Designing a minibinder against a retrotransposon gag domain-containing protein

The starting design is a 63-residue minibinder that lays its first and third helices against a largely helical site on a retrotransposon gag domain-containing protein from Austropuccinia psidii MF-1. All structures and binding outcomes here are computed, not measured.

Target sequence: MPELSSPFSHIRSPVNTKEEKPSLFMTDLSHQDNNQVLKKEEPQLNECPRFTDEGEYDHISFIKTTDMLQEYYAIPDELITARLHSLFEKSSKIWYYGIRQTNGKNTWSLCKNEIISKWENDAWRYKIENSFENSFFDQDEDKHLTWFLKQVERLNSLYQEMSQKMVHMKILKKCGG

Starting design: MSEEDQKIIVRMILRPAGLDSDENVDELLERIKSAKPKSFPDFFAKGLELGDEFVEEKKREMQ

The predicted pose of the binder on its target:
């Protein structure tokens, strides 16, 4: 009967930007016995993840972070979809407007399916794999958590079926000991 | 690394087993601190090892 608490001071944001995490990796708390005790109203726009289809993009991380914020803040689907146009950048924003036009009613579930259909491909997998393989452990202690979270993000996106124990072990091997 | 950062790591270690309550995070973190890790990789390695033991203990208590 364990509950899946949710993210902690940096939990919700294995994010593409890593600016500031709300320290409440909390979570927490199982959906069933937790409530949204706390409370932040909704994340500000600059605290939300952004998505662009350029460079080392990570649509999986964008989707997961958005789902996590929705659950943590108890955001109705309509408010998620009302924000989406501000979260897509560059060509992906143009793409989003096309999807919105075609679908009529745009729910977050439909949008997730379209994102996966459009951007989850072998070219993307190669980019993430390269980024993980070429990332090295920084001597700067202030960057250790950020580096760790980025590697977790990469492996979780690349290997969605891999156990978290294996993810952590792969990262430990990369930073030595 | 701050104590808040350490709690993030510990919570991520416990989350796959569904044991990442604040109480459990604090308890496991204290066990890791008692092992006197010397660096971040050492902290993380000890966290994984002690975390496995912690999870097994909690699962036995719940059965």
């Amino acid at each position: 009967m364990p509950e899946l608490s949710s993210p902690f001071s940096h939990i919700r944001s294995p994010v593409n930007t890593k600016e500031e995490k709300p320290s409440l990796f909390m979570t927490d708390l199982s959906h069933q016995d937790n409530n949204q005790v706390l409370k932040k109203e909704e994340p500000q726009l600059n605290e939300c993840p952004r998505f662009t289809d350029e460079g080392e993009y990570d649509h999986i991380s964008f989707i997961k972070t958005t789902d996590m914020l929705q659950e943590y803040y108890a955001i109705p689907d309509e408010l998620i979809t009302a924000r989406l146009h501000s979260l897509f950048e560059k060509s992906s924003k143009i793409w989003y407007y096309g999807i919105r036009q075609t679908n009529g009613k745009n729910t977050w579930s439909l949008c997730k399916n379209e994102i996966i259909s459009k951007w989850e491909n072998d070219a993307w997998r190669y980019k993430i794999e390269n980024s993980f393989e070429n990332s090295f452990f920084d001597q700067d202690e202030d960057k250790h958590l950020t580096w760790f979270l980025k590697q977790v993000e990469r492996l979780n996106s690349l290997y969605q079926e891999m156990s978290q124990k294996m993810v952590h072990m792969k990262i430990l091997k990369k930073c030595g000991g | 690394m701050s104590e808040e950062d350490q709690k993030i790591i510990v919570r991520m270690i416990l989350r796959p087993a569904g044991l990442d309550s604040d109480e459990n995070v604090d308890e496991l973190l204290e066990r890791i601190k008692s092992a006197k890790p010397k660096s971040f990789p050492d902290f993380f390695a000890k966290g994984l090892e002690l975390g496995d033991e912690f999870v097994e203990e909690k699962k036995r208590e719940m059965q």

In the binder's first helix, Asp5, Ile8 and Ile9 gather around target Leu145, Met12 lies against target Phe148, Leu149 and Val152, and Pro16 meets target Gln164. From the third helix, Phe40, Pro41, Phe44, Ala45 and Leu48 cover a mostly hydrophobic patch that includes target Phe137, Phe148, His168 and Leu172, while Asp52 forms a salt bridge with target Lys165.

All mutations are in the binder. Each design is made from, and compared with, the best so far, called the reference.

Problem: What happens with glutamine in place of Glu4, tyrosine in place of Asp5 and aspartate in place of Ala17?

Solution: The design ranks far lower. Positions 4 and 17 have no steady target contact before or after, and Tyr5 touches target Leu145 as aspartate did. The binder shifts, but these contacts do not explain the drop.

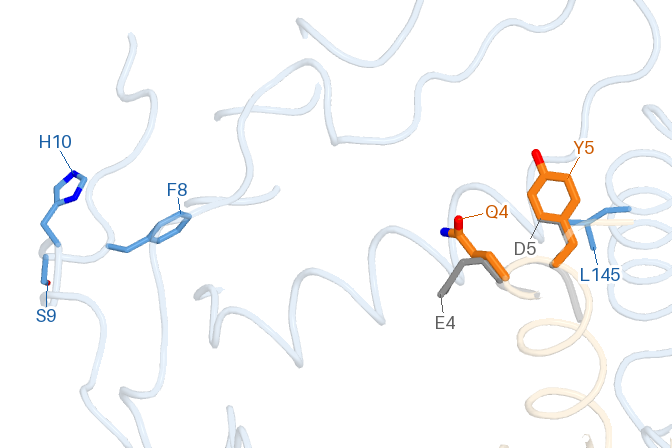
Tyrosine in place of Asp5 and glutamine in place of Glu4 near target His10 and Leu145, with old side chains gray, new ones orange and target residues blue. Dashes in these pictures mark polar contacts in a single prediction; the description keeps to bonds found in a majority of the models.

Problem: How does glutamate in place of Pro16 fare?

Solution: It is predicted to improve binding and becomes the reference. Proline only rested against target Gln164. With the binder repositioned, glutamate also reaches target Ser163 and hydrogen bonds to the backbone of Gln164 and Lys165. A carboxylate is a good acceptor for backbone NH groups, which may explain the gain.

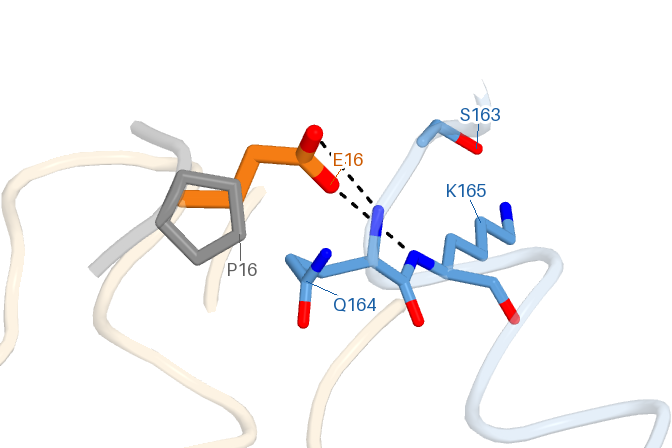
Glutamate in place of Pro16, beside target Ser163, Gln164 and Lys165.

Problem: What does phenylalanine in place of Ile8 do?

Solution: This mutation is predicted to impair binding severely. The ring touches target Leu149, where isoleucine touched Leu145. Meanwhile, binder Ile9 loses target Phe148 and binder Met12 loses target Val152, suggesting that the extra bulk disturbs packing along the first helix.

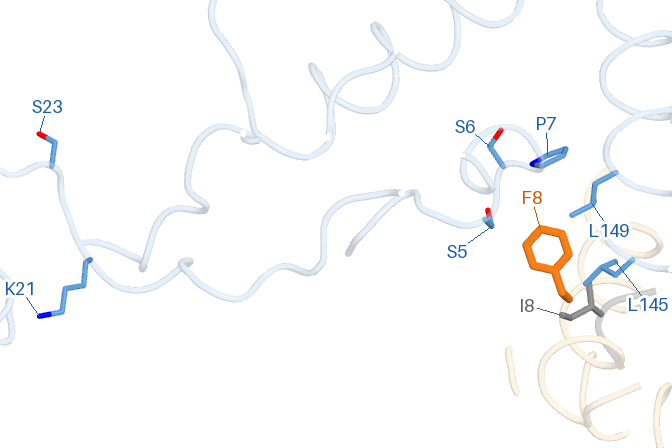
Phenylalanine in place of Ile8, with target Leu145 and Leu149.

Problem: What follows from asparagine in place of both Asp5 and Glu16, with tyrosine in place of Phe40?

Solution: The design ranks far lower, and no reliable binding position emerges. It removes the negative charges beside target Leu145 and Gln164 and adds a hydroxyl to the ring that lay among target Phe137, His144 and Phe148. Any of these could contribute.

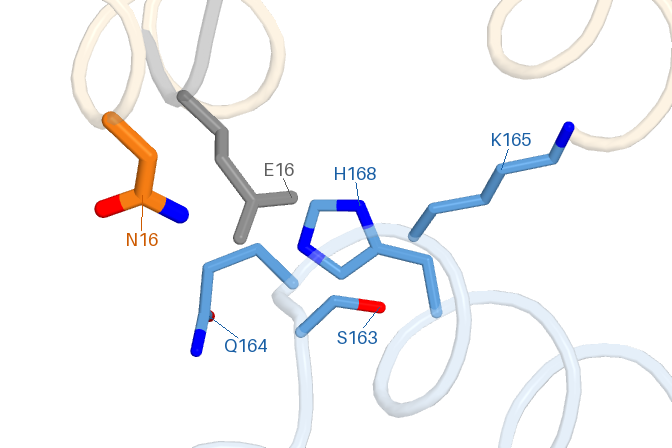
Asparagine in place of Glu16, with target Ser163, Gln164, Lys165 and His168.

Problem: And glutamine in place of Glu16, on its own?

Solution: Predicted binding is impaired. Glutamine keeps the hydrogen bond to the backbone of target Gln164, but the binder moves, losing the bond to target Lys165 and the contact with Ser163. Since the two side chains are nearly the same size, the charge probably matters.

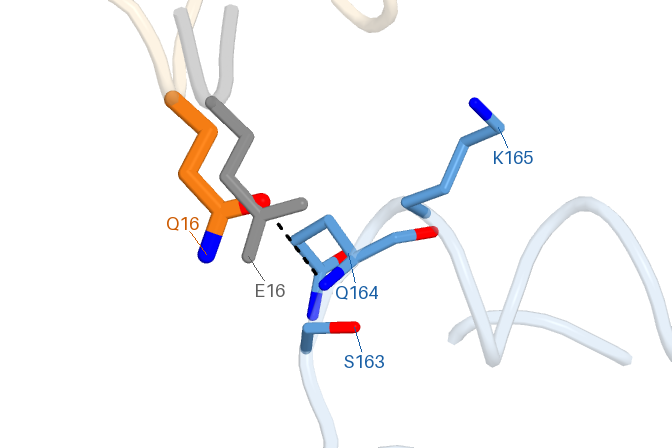
Glutamine in place of Glu16, near target Ser163, Gln164 and Lys165.

Problem: How does a design do with serine in place of Glu16, threonine in place of Phe40 and isoleucine in place of Phe44?

Solution: It ranks much lower, and its placement on the target is uncertain. The carboxylate that bonded to the target backbone is gone, as are the rings that covered target Phe137, Phe148 and Leu172. Smaller side chains plausibly leave gaps, though the mutations' effects cannot be separated.

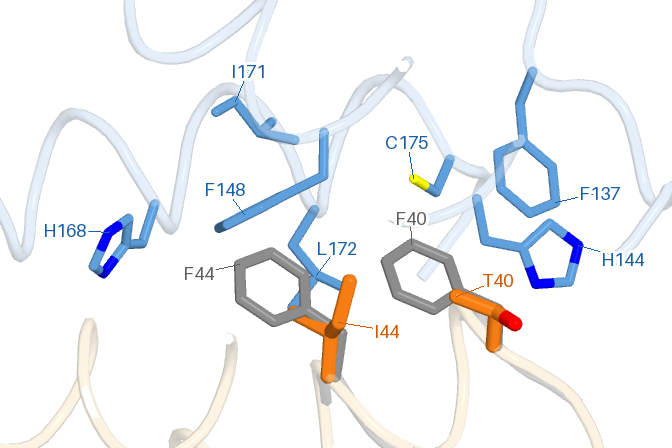
Isoleucine in place of Phe44 and threonine in place of Phe40, overlaid on the reference's position near target Phe137, Phe148 and Leu172.

Problem: What about leucine in place of Ile9, valine in place of Pro41 and histidine in place of Phe44?

Solution: Together they are predicted to impair binding. Leu9 keeps target Phe148 but loses Leu145, and Val41 retains proline's partners, target Phe137 and Cys175. His44 gains a hydrogen bond to target His168 but loses Ile171. As the binder shifts, its Asp52 packs against target Lys165, but Glu16 loses its bond to that residue's backbone and Phe40 leaves target Phe137 and Phe148. The new contacts apparently do not repay these losses.

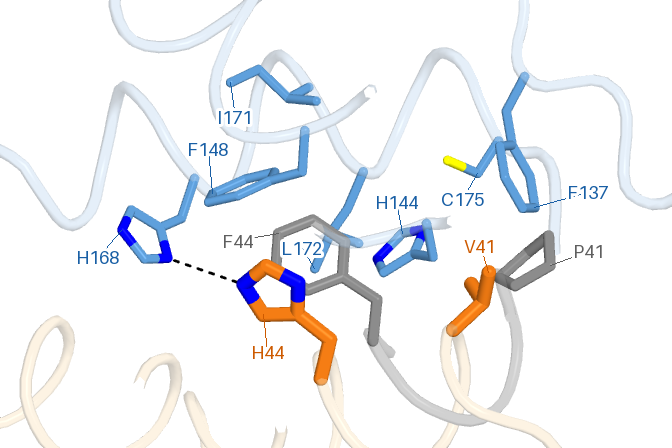
Histidine in place of Phe44 and valine in place of Pro41, with target Phe137, His168, Ile171 and Cys175.

Problem: What is the effect of leucine in place of Asp5?

Solution: The design falls far below the reference, with no dependable model of the complex. Leucine might seem a natural partner for target Leu145, yet this mutation alone causes the drop. Aspartate's contact with Leu145 does not explain its value, which may lie in its charge or small size.

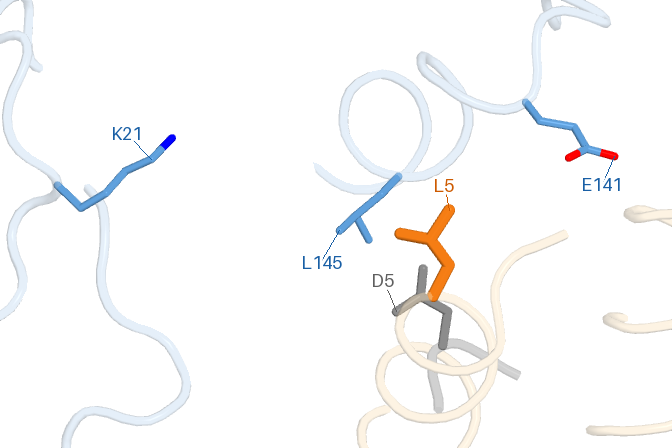
Leucine in place of Asp5, with target Lys21, Glu141 and Leu145.

Problem: Where does a design rank with tyrosine in place of Glu4, glutamine in place of Asp5 and glycine in place of Glu16?

Solution: It ranks far lower. Position 4 still has no steady partner, Gln5 keeps touching target Leu145, and binder Phe40 picks up target Cys175. Glycine, however, gives up all of glutamate's contacts and tends to destabilize helices. Losing either acidic residue is costly in single mutants, so both losses may contribute.

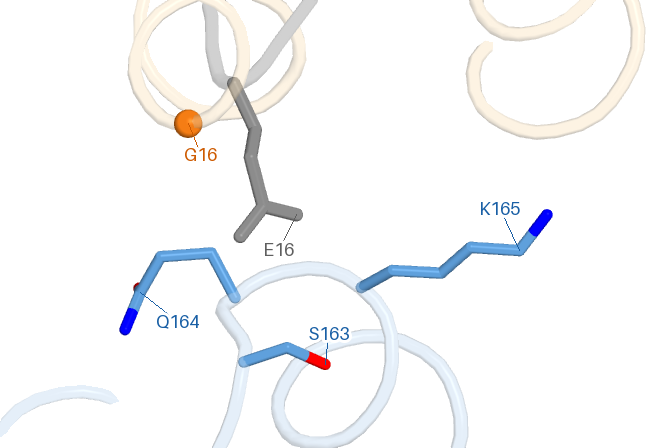
Glycine in place of Glu16, beside target Ser163, Gln164 and Lys165.

Problem: What comes of tyrosine in place of Glu4, glutamine in place of Met12 and arginine in place of Pro41?

Solution: This design ranks higher, and all three mutations enter the reference. Tyr4 only grazes target Glu3. Gln12 keeps methionine's contacts with target Phe148 and Val152, trades Leu149 for His168, and hydrogen bonds to target Gln164. Arg41 leaves target Phe137, stretches along Leu172, Cys175 and Gly177, and hydrogen bonds to the backbone of Gly176.

The binder also resettles. Its Met1 meets target His144, its Phe40 exchanges target Phe148 for Trp147 and Cys175, and its Glu16 loses the bond to target Lys165. Glutamine and arginine can both pack with their stems and bond with their tips, a plausible source of the gain, though neither is tested alone.

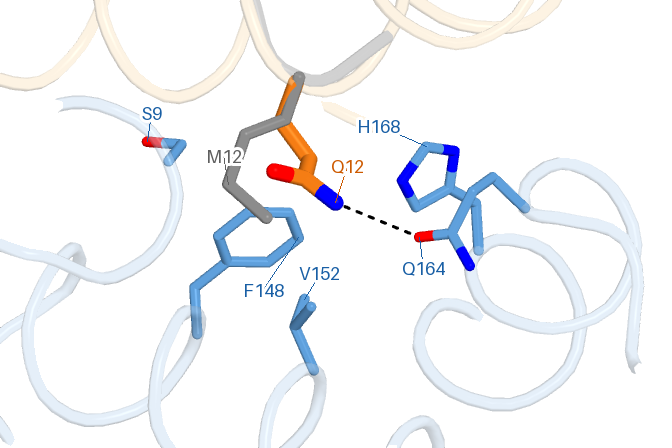
Glutamine in place of Met12 near target Phe148, Val152, Gln164 and His168, with the old binder overlaid on the new position.

Problem: What happens with leucine in place of Met1, proline in place of Arg11 and aspartate in place of Leu48?

Solution: The prediction is for greatly impaired binding, with no trustworthy arrangement on the target. Met1 touched target His144, Leu48 lay against target His168, and Arg11 had no steady partner. Proline could kink the first helix, and aspartate puts a charge where a hydrophobic side chain packed, but the cause is unresolved.

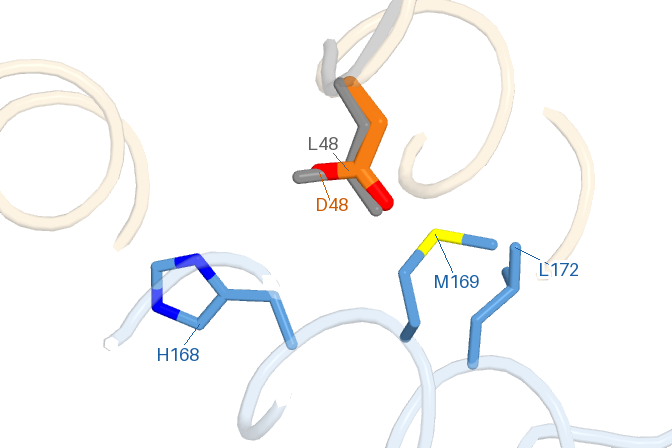
Aspartate in place of Leu48, overlaid on the reference's position beside target His168, Met169 and Leu172.

Problem: How does leucine in place of Phe44 compare?

Solution: It ranks about the same, so the reference stays. Leucine keeps target Phe148 but loses His168, Ile171 and Leu172, while binder Leu48 gains target Met169. The ring appears dispensable, at least when this hydrophobic side chain replaces it.

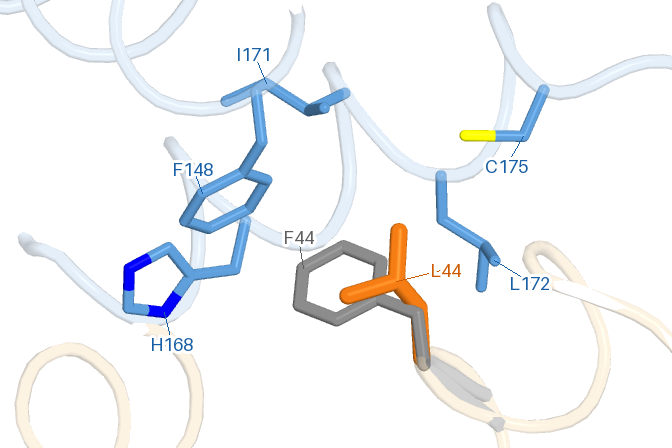
Leucine in place of Phe44, with target Phe148, His168, Ile171 and Leu172.

Problem: What does phenylalanine in place of Arg15 change?

Solution: Predicted binding hardly moves, and the mutation is not kept. Arginine had no steady target contact. The ring touches target Arg12, outside the main site, which apparently adds little.

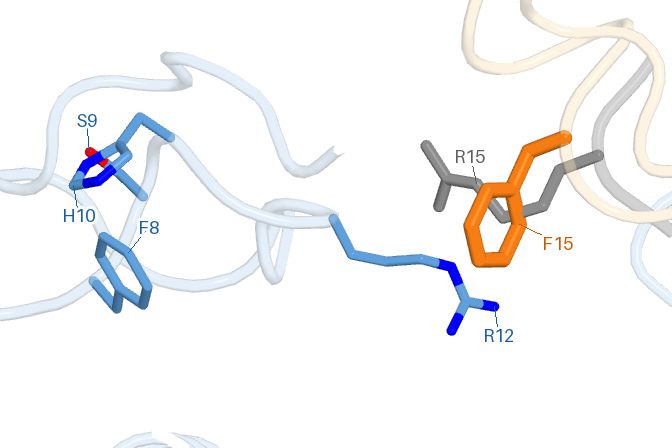
Phenylalanine in place of Arg15, near target His10 and Arg12.

Problem: What about aspartate in place of Glu16?

Solution: The design ranks level with the reference, which stands. Aspartate keeps the hydrogen bond to the backbone of target Gln164 but loses Ser163, and the binder shifts, taking its Arg41 off target Gly177. Glutamine made the same contacts at position 16 yet ranked lower, albeit against an earlier reference, suggesting that charge matters more than length.

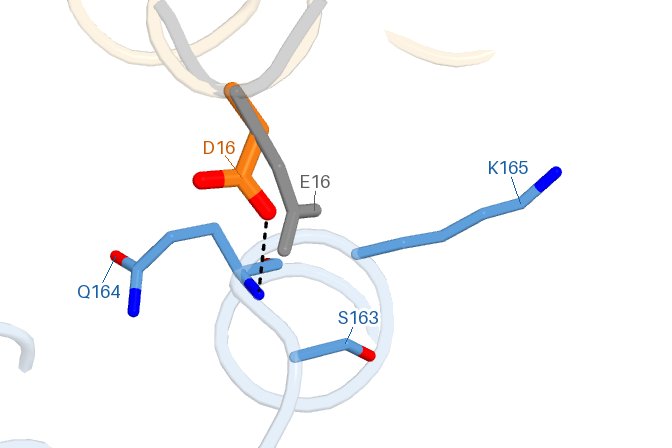
Aspartate in place of Glu16, with target Ser163, Gln164 and Lys165.

Problem: What is the result of glutamate in place of Tyr4?

Solution: Restoring the starting residue leaves the ranking essentially unchanged, and tyrosine stays. Only the faint contact with target Glu3 disappears. The earlier three-mutation gain therefore probably comes from Gln12, Arg41 or both.

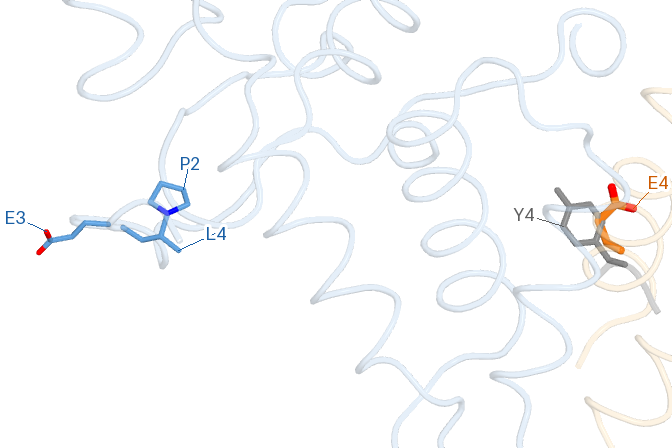
Glutamate in place of Tyr4, near target Pro2, Glu3 and Leu4.

Problem: How does a design fare with tyrosine in place of Gln12, glutamine in place of Phe40 and asparagine in place of Leu48?

Solution: It ranks far lower and cannot be placed reliably on the target. A bulky ring replaces the glutamine that bonded to target Gln164, and polar amides replace hydrophobic side chains that met target Phe137, Trp147 and His168. Crowding and lost packing are both possible causes.

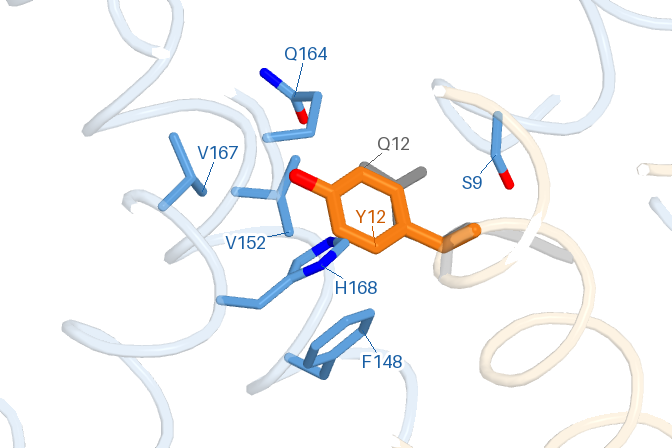
Tyrosine in place of Gln12, overlaid on the reference's position among target Phe148, Val152, Gln164 and His168.

Problem: What does alanine in place of Arg11 do?

Solution: It makes no appreciable difference to predicted binding and is not adopted. Neither side chain contacts the target steadily, although binder Tyr4 now touches target Leu145. The earlier drop with proline here thus seems unlikely to reflect the loss of arginine itself.

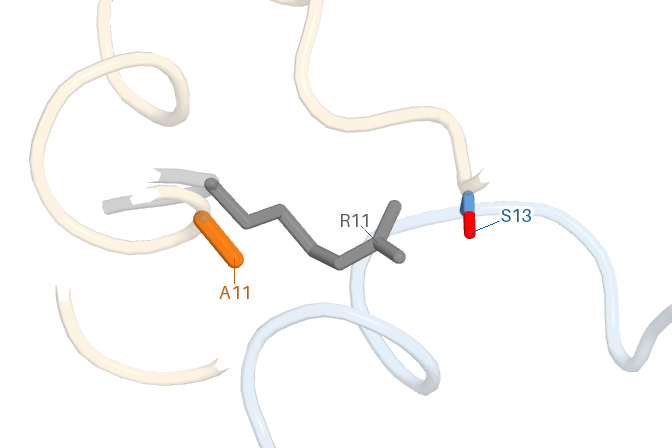
Alanine in place of Arg11, near target Ser13.

The best design overall carries tyrosine in place of Glu4, glutamine in place of Met12, glutamate in place of Pro16 and arginine in place of Pro41. It ranks higher than the start, and its interface is predicted with confidence.

Final design: MSEYDQKIIVRQILREAGLDSDENVDELLERIKSAKPKSFRDFFAKGLELGDEFVEEKKREMQ

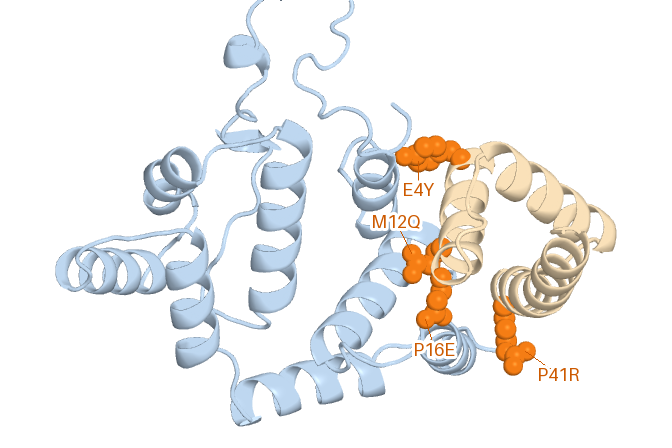
The final complex, with the target pale blue, the binder pale orange and side chains that differ from the start as orange spheres.

For this target, the predictions favor a hydrophobic center bordered by polar contacts. In the binder's first helix, they favor Asp5 and Ile8 beside target Leu145, and an acidic residue at position 16 to meet the backbone of target Gln164. Gln12 and Arg41 are favored as a pair, bonding to target Gln164 and Gly176 respectively. Position 44 takes phenylalanine or leucine against target Phe148. The best design also keeps hydrophobic Ile9, Phe40 and Leu48 and the salt bridge from Asp52 to target Lys165, though none is tested alone.

Binder positions 4, 11 and 15 tolerate some change. The predictions argue against leucine at 5, phenylalanine at 8 and losing the charge at 16. Less firmly, since these come only in combinations, they discourage polar replacements at 40 and 48 and proline at 11.